# Varying an antibody Fv against a putative DNA-binding protein

The target is a putative DNA-binding protein from Hyphomicrobiales, or possibly one domain of it.

Target sequence: MTNKLAFKNLVLHTEKASDLLTAMANEKRLQILCALSDEELSVSRLADKVELSQSALSQHLAKLRALKLVSTRRDAQMIYYSVDSPMIEPVLDALNLVFTQHEAPGVVYKNK

Starting Fv: VH: QITLKESGPTLVKPTQTLTLTCTFSGFPSSIDAISASWIRQPPGKALEWLASIYKDDNERYNPSLKSRLTVTKDTSKNQVVLTMTNMDPVDTATYYCARRYRFRLEYWGQGTLVTVSS VL: DIQMTQSPSSLSTSVGDRVTITCRASQDVNYKLAWYQQKPGKAPKLLIYDAFTLQSGVASRFSGSGSGTDFTFTISSLQPEDVATYFCQQGFRGELTFGQGTKLEIK

Predicted complex (target, then binder):
Amino acid sequence: MTNKLAFKNLVLHTEKASDLLTAMANEKRLQILCALSDEELSVSRLADKVELSQSALSQHLAKLRALKLVSTRRDAQMIYYSVDSPMIEPVLDALNLVFTQHEAPGVVYKNK
Amino acid sequence: QITLKESGPTLVKPTQTLTLTCTFSGFPSSIDAISASWIRQPPGKALEWLASIYKDDNERYNPSLKSRLTVTKDTSKNQVVLTMTNMDPVDTATYYCARRYRFRLEYWGQGTLVTVSS
Amino acid sequence: DIQMTQSPSSLSTSVGDRVTITCRASQDVNYKLAWYQQKPGKAPKLLIYDAFTLQSGVASRFSGSGSGTDFTFTISSLQPEDVATYFCQQGFRGELTFGQGTKLEIK
């Protein structure tokens, strides 16, 4: 008999799912992705929103860029970041729903 | 429920400035938390994006029209305002406002036809 | 500067037929592509975003696929109420451009 697992589509893509979750498994990277979910932001504006120094922010952004979860645009002296993967929004929505419905300890997203 | 409504003149003379207002109703939050875009459609032709204003008041403009456009918010009135200078008969179109969410336009107003002629 | 080219410009087919419309971007727009339906005298209605994600409340006969530069919109079984013009739209780097549209009619 076939071995049937729940969530058939997920089971077919567990390596990609693991990579995605690993990239997102950090409090500041989650805050960065939330801030970028509605709009592109300059590095300075993003640093303010997630309360990081620009150097600390740059390390997190490098990890997200390496996995192609965010992309950049240059406009004169400004560098703008945006979410560049369609997988980010559904995961963030699911997490938001979980913490709304299950009264989990507060996860605070500045300006969200 | 959620609605957007465009208002402003329907007839404008060449060289005049067009000012259009989009009024948001039925949203659960202030327009401070909402991004909006302006789009136009000449009769029988394709849609053309004009401008966007984001929830943090950052503004983006169609590069070919940037020198003629200004988009602003008036949060006390739940309004987004588009100003377009030096109108020409080729600018005759239906002008829409839309709620922008990320890169997509989820809710649209019904549009207002603006005719530019002498 | 990103141009969106739709094909075909018009299409006439029968109720129950499968409809396919393509959209090509002049440069890579990743997944930042949406599809809209516009009926005469009305504003566009969002059907699909992120190339393949169905907007809430949209019928399941509509679907989208593709990434990068080549995108496809499909109606699995055409219904009479689907007579409209369909547009693709890219949102790369916050700029929006639309395809010229595909007018869909029933024979």

Residues are numbered sequentially along each chain, not by an antibody numbering scheme. Antibody residues carry the label VH or VL, and residues without it belong to the target.

The site spans helices, strands and loops, and much of it is acidic. In the starting design, CDR-H2 faces target D38, E39 and E40, CDR-H3 reaches S37, D38 and E89, and VL lies against V83, D84 and P86. The basic target residues R45, K49 and R73 interrupt this negative surface.

All the structures and outcomes described here are computed from models of the interface, not measured in an experiment.

## 1. VL F92→R

VL F92→R gives a large predicted gain over the starting design. The phenylalanine has no consistent partner, whereas the arginine forms a salt bridge with target D84. Elsewhere, VH Y54 comes to rest on D38, and VH N58 lies against R45 and hydrogen bonds to it.

A long, positive side chain probably helps by reaching a carboxylate that an aromatic ring cannot pair with. The replacement is carried forward.

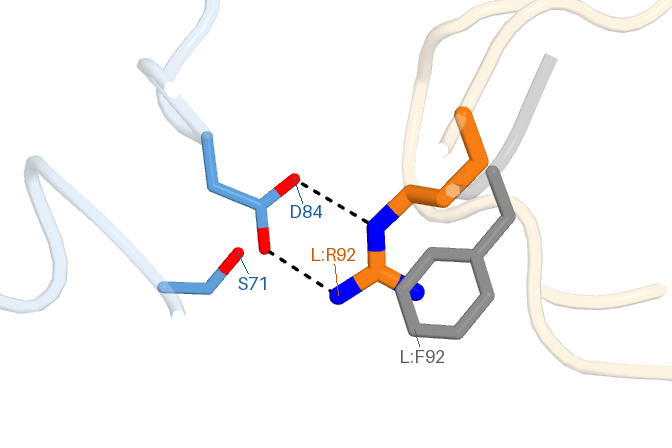
VL F92→R beside target S71 and D84, with the old side chain in gray, the new one in orange and target residues in blue. Only one of the repeated predictions is pictured each time, with dashes for its possible hydrogen bonds; the discussion ignores those that don't recur across predictions.

## 2. VH N58→I

With VH N58→I, the design is predicted to bind worse than the best design so far. Asparagine hydrogen bonds to target E39 and R45 while lying against R45. Isoleucine preserves the packing, but its side chain cannot form hydrogen bonds, which likely matters between charged neighbors. Asparagine stays.

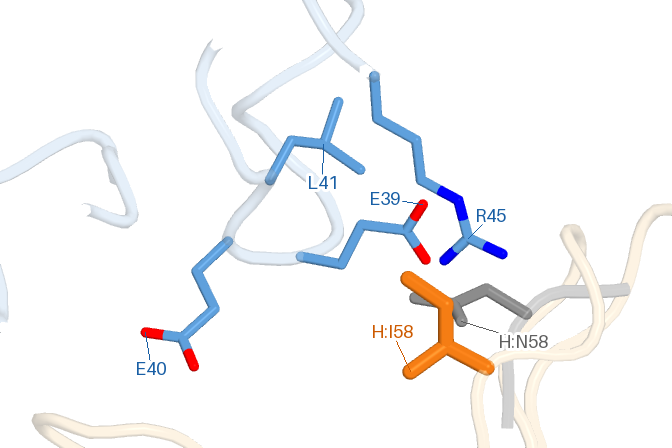
VH N58→I with target E39, E40, L41 and R45.

## 3. VL R92→V

VL R92→V is predicted to destabilize the complex. Valine gives up the salt bridge to target D84 and finds no lasting contact in its place. The antibody also shifts on the target: VH N58 no longer packs against R45, VH R60 moves away from E40 and R73, and VL R93 meets E40.

Both a large and a small hydrophobic residue now rank below arginine, suggesting that this position needs polar reach. Arginine is retained.

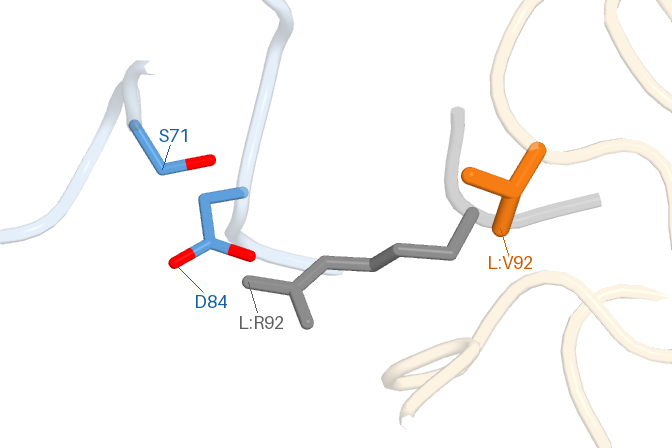
VL R92→V with target S71 and D84.

## 4. VH K55→N

VH K55→N leaves predicted binding about the same. The lysine's salt bridge with target D38 becomes a hydrogen bond from asparagine, so a neutral polar partner appears sufficient at this point in CDR-H2. The best design so far keeps its lysine.

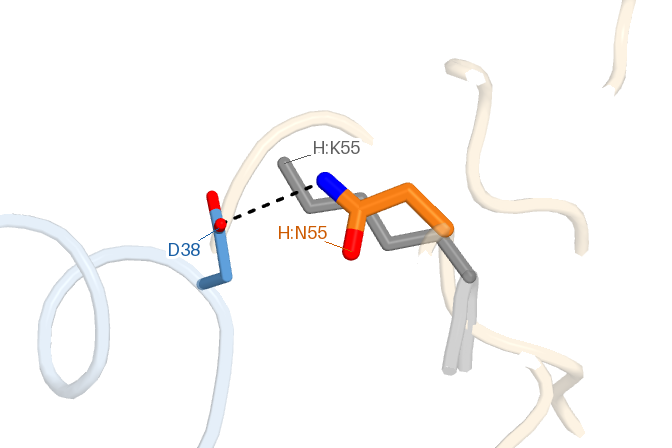
VH K55→N beside target D38.

## 5. VL G94→S

The design with VL G94→S is expected to be a stronger binder. Glycine makes no persistent contact, but with serine here the CDR-L3 backbone hydrogen bonds to target E40. VH F103 also settles against E39, while VH Y54 leaves D38 and VH N58 loses its hydrogen bond to R45.

Because the new bond comes from the backbone, serine may act by steadying a loop that glycine leaves flexible. The replacement is carried forward.

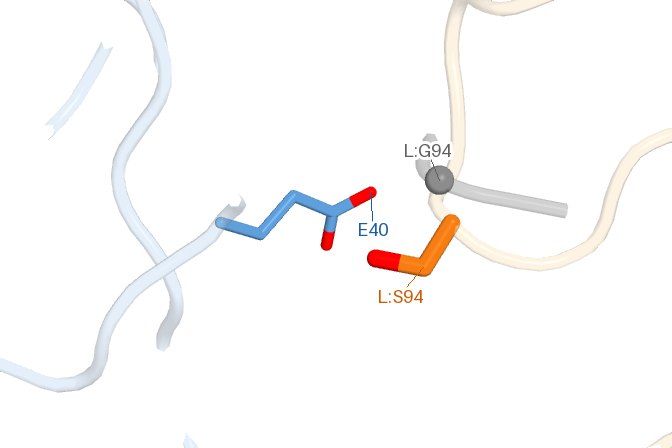
VL G94→S beside target E40.

## 6. VH F103→R

VH F103→R brings neither a predicted gain nor a loss. The CDR-H3 phenylalanine rests on target E39, whereas arginine finds no regular partner despite the acids nearby. VH R102 loses its packing against S37 and VH R104 its salt bridge with E89, while VL K32 gains a hydrogen bond to S82.

The contacts do not readily explain why these losses cost so little. Phenylalanine stays.

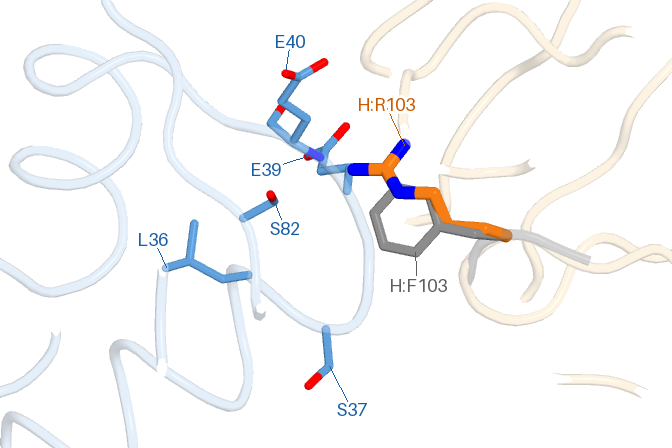
VH F103→R with target L36, S37, E39, E40 and S82.

## 7. VH D56→L

VH D56→L produces a predicted loss. Although this CDR-H2 aspartate sits near the negative target E39, it forms salt bridges with R45 and K49 in the best design so far. Leucine trades them for packing and a backbone hydrogen bond with K49. VH Y54 regains D38, and VH F103 slips off E39.

The salt bridges seem to be worth more than relief from the nearby repulsion, and aspartate is retained.

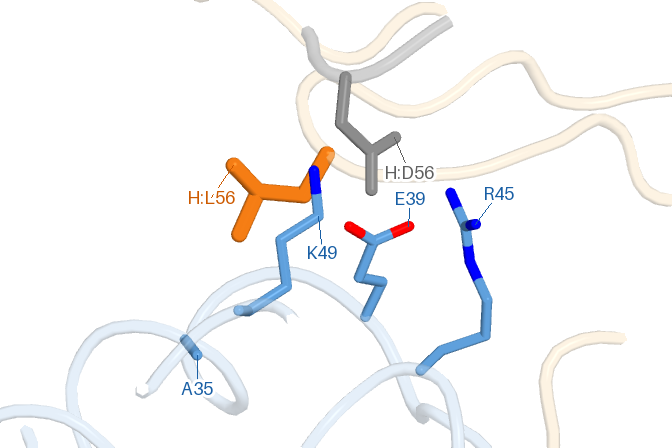
VH D56→L with target A35, E39, R45 and K49.

## 8. VL R93→S

With VL R93→S, the design is predicted to bind about as well as before. Serine still touches target R73 and no longer places a positive charge beside it. However, VL R92 exchanges its salt bridge with D84 for a hydrogen bond to the T72 backbone, and VL K32 gains a bond to S82. These changes may offset one another, and the replacement is not kept.

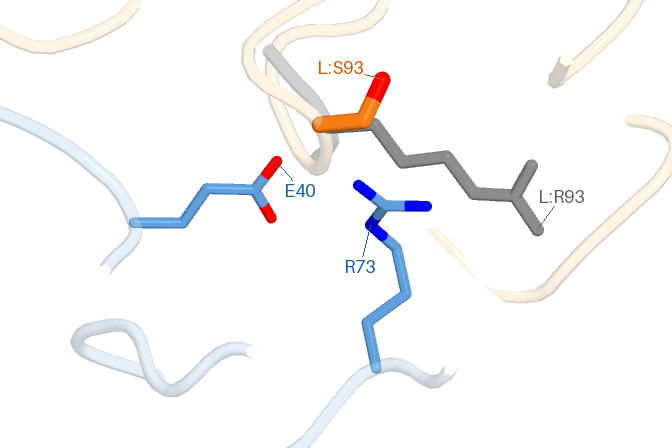
VL R93→S with target E40 and R73.

## 9. VH K55→R

VH K55→R makes no appreciable difference to predicted binding. Both side chains lie against target D38 and form a salt bridge with it. Since asparagine also does as well, D38 seems to accept several kinds of hydrogen-bond donor. Lysine remains.

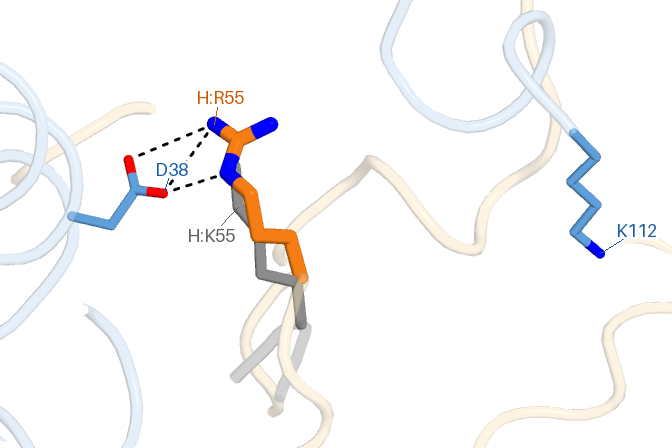
VH K55→R with target D38 and K112.

## 10. VH I34→D

VH I34→D is predicted to be neutral. The CDR-H1 isoleucine only grazes K112, the last residue of the target sequence, and aspartate has no lasting contact. Even a sharp change in chemistry can apparently pass unnoticed where the target is so little involved. Isoleucine stays.

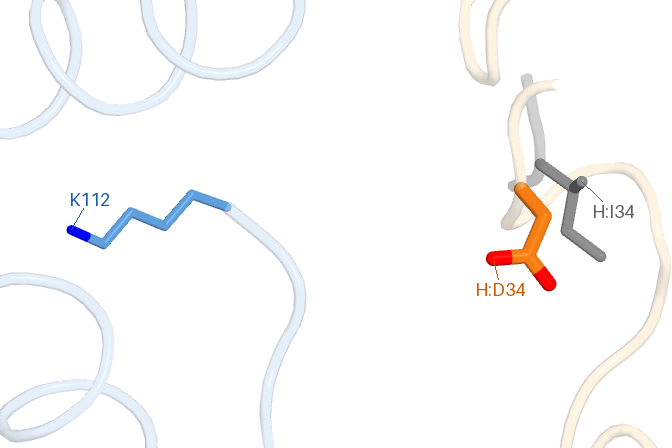
VH I34→D near target K112.

## 11. VL K32→H

VL K32→H leaves the predicted stability of the complex essentially unchanged. Lysine hydrogen bonds to the backbone of target V83, while histidine bonds to neighboring D84. VH F103 also gains contact with D38. CDR-L1 appears to swap one polar attachment for another of similar value, and lysine is retained.

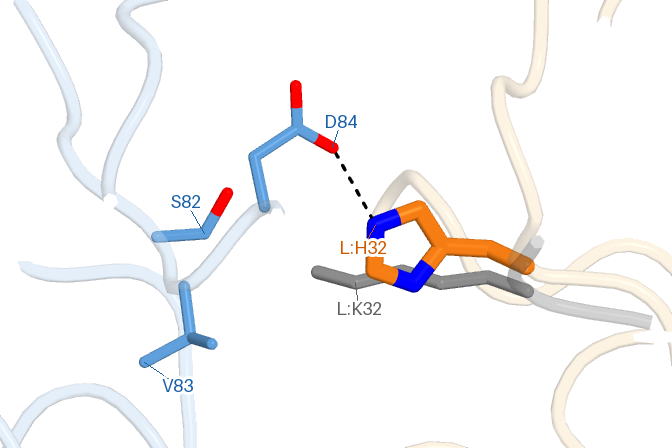
VL K32→H with target S82, V83 and D84.

## 12. VL S94→T

The design with VL S94→T is expected to be a comparable binder. Threonine keeps the backbone hydrogen bond to target E40 and also bonds to it through its hydroxyl. An added hydrogen bond need not help, perhaps because both partners must give up water to form it. Serine stays.

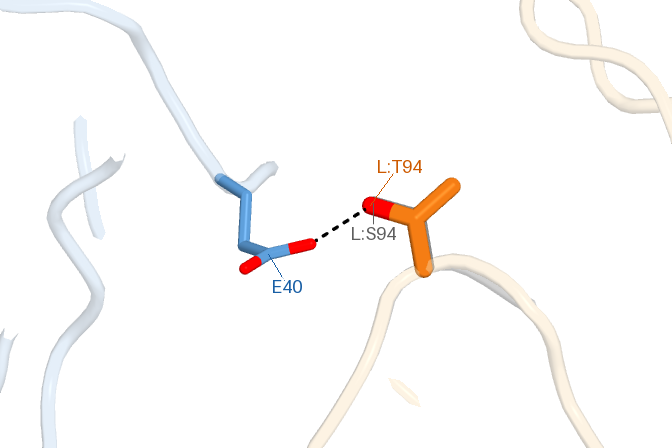
VL S94→T beside target E40.

## 13. VH S29→L

VH S29→L has little effect on predicted binding. Serine only brushes target K112, and the larger leucine establishes no contact of its own. As with VH I34, this part of CDR-H1 seems marginal to the interface. The replacement is set aside.

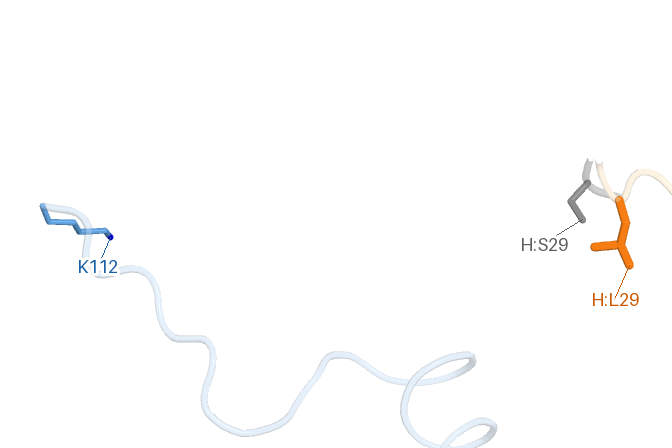
VH S29→L near target K112.

## 14. VH D56→R

With VH D56→R, the design is expected to be a weaker binder. Reversing the charge removes the salt bridges to target R45 and K49, and arginine does not pair with E39 instead. VH F103 also loses its contact with E39.

Leucine and arginine both fall short here, which points to a local need for negative charge within a mostly acidic site. Aspartate remains.

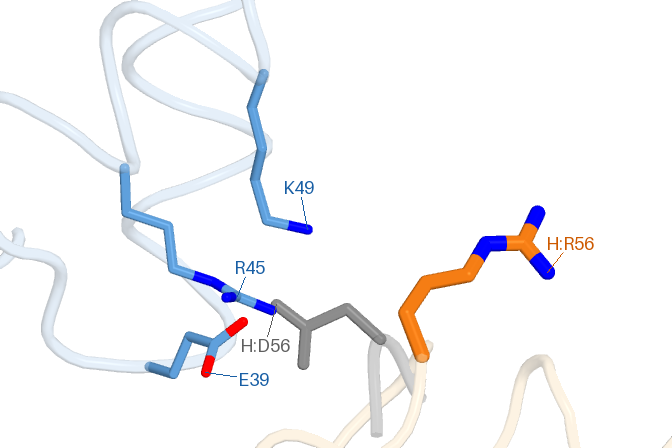
VH D56→R with target E39, R45 and K49.

## 15. VH R100→L

VH R100→L is predicted to stabilize the complex. Neither side chain makes sustained contact with the target, but nearby VH F103 now lies against D38 and E40 as well as E39.

The benefit is probably indirect: leucine may favor a CDR-H3 shape that presents the ring more fully to the target. The replacement is carried forward.

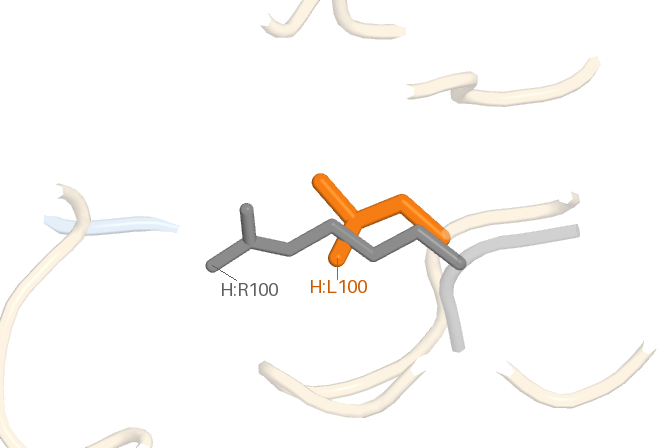
VH R100→L, with no target residue close enough to be drawn.

## 16. VH N58→K

The design with VH N58→K is predicted to bind worse. Lysine still lies against target R45, but it brings a like charge close and loses the hydrogen bond to E39. Isoleucine also loses that bond, so a neutral amide seems well suited to this spot between an acid and a base. Asparagine is retained.

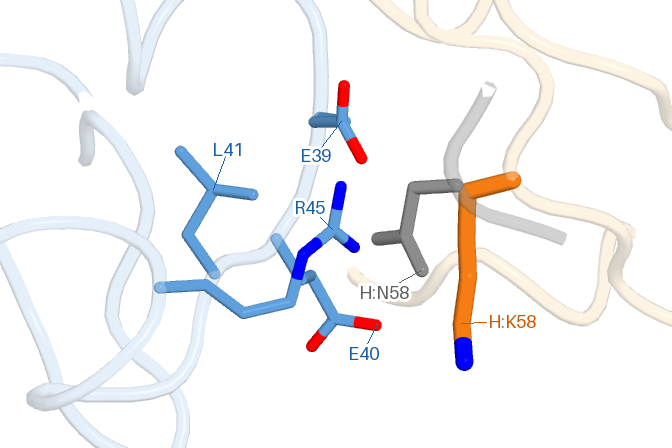
VH N58→K with target E39, E40, L41 and R45.

## 17. VL S94→H

VL S94→H leaves predicted binding roughly level. In the best design so far, serine hydrogen bonds to target E40 through both backbone and side chain. Histidine does likewise and also rests on Y80, while VH R60 loses both its salt bridge with E40 and its unfavorable proximity to R73.

Serine, threonine and histidine share the backbone bond that glycine lacks, making it the likelier source of their value. Serine stays.

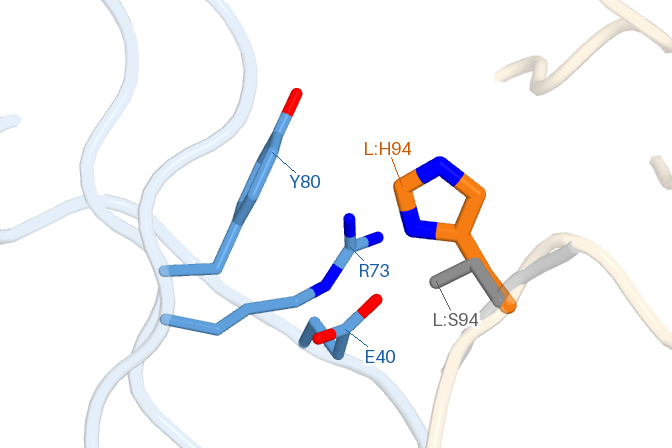
VL S94→H with target E40, R73 and Y80.

## 18. VH F103→V

VH F103→V results in a predicted loss. The phenylalanine spreads across target D38, E39 and E40, whereas valine keeps none of those contacts, presumably because it is too short.

Arginine also lacks contacts here, yet it is neutral in design 6. That comparison precedes VH R100→L, so the ring may now have more to lose. Phenylalanine is retained.

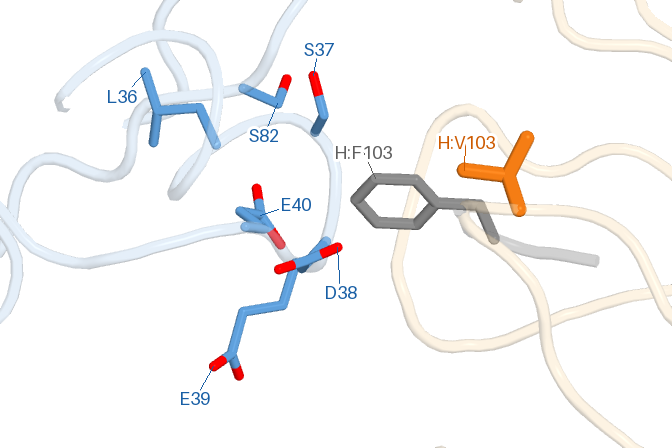
VH F103→V with target L36, S37, D38, E39, E40 and S82.

## The resulting design

The best design overall is VL F92→R / VL G94→S / VH R100→L. It is predicted to bind far better than the start, and its interface is modelled with confidence.

Final Fv: VH: QITLKESGPTLVKPTQTLTLTCTFSGFPSSIDAISASWIRQPPGKALEWLASIYKDDNERYNPSLKSRLTVTKDTSKNQVVLTMTNMDPVDTATYYCARLYRFRLEYWGQGTLVTVSS VL: DIQMTQSPSSLSTSVGDRVTITCRASQDVNYKLAWYQQKPGKAPKLLIYDAFTLQSGVASRFSGSGSGTDFTFTISSLQPEDVATYFCQQGRRSELTFGQGTKLEIK

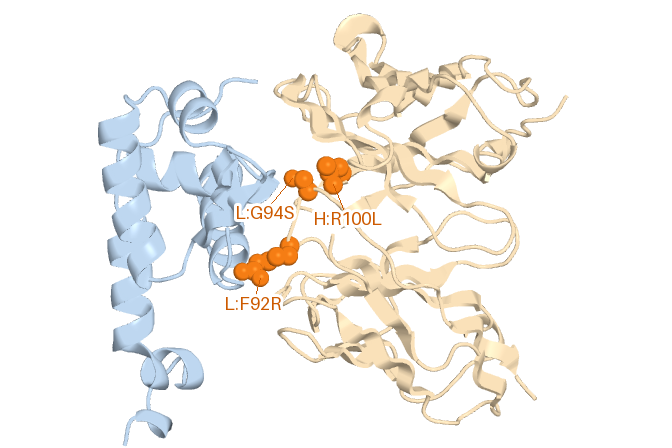
The whole final complex, with the target in pale blue, the antibody in pale orange and the side chains that differ from the start as orange spheres.

## What this target wants from a binder

The predictions favor matching charge locally. VL R92 supplies a long, positive side chain for target D84, while VH D56 supplies an acid for R45 and K49. Between E39 and R45, the neutral, hydrogen-bonding VH N58 is preferred. VH R102 and VH R104 also pair with the acidic helix bearing E89, though neither is varied here.

Along the target's D38 to E40 stretch, the models favor a broad aromatic ring at VH 103, apparently supported by leucine at VH 100. At VL 94 they favor a residue whose backbone bonds to E40, with serine, threonine and histidine performing alike. There is more latitude at VH 29, VH 34, VH 55, VL 32 and VL 93, at least for the replacements tried.

The predictions argue against hydrophobic residues at VL 92, VH 56 and VH 58, glycine at VL 94 and a short side chain such as valine at VH 103. They also argue against positive charge at VH 56, VH 58 and VH 100, however acidic the site looks as a whole.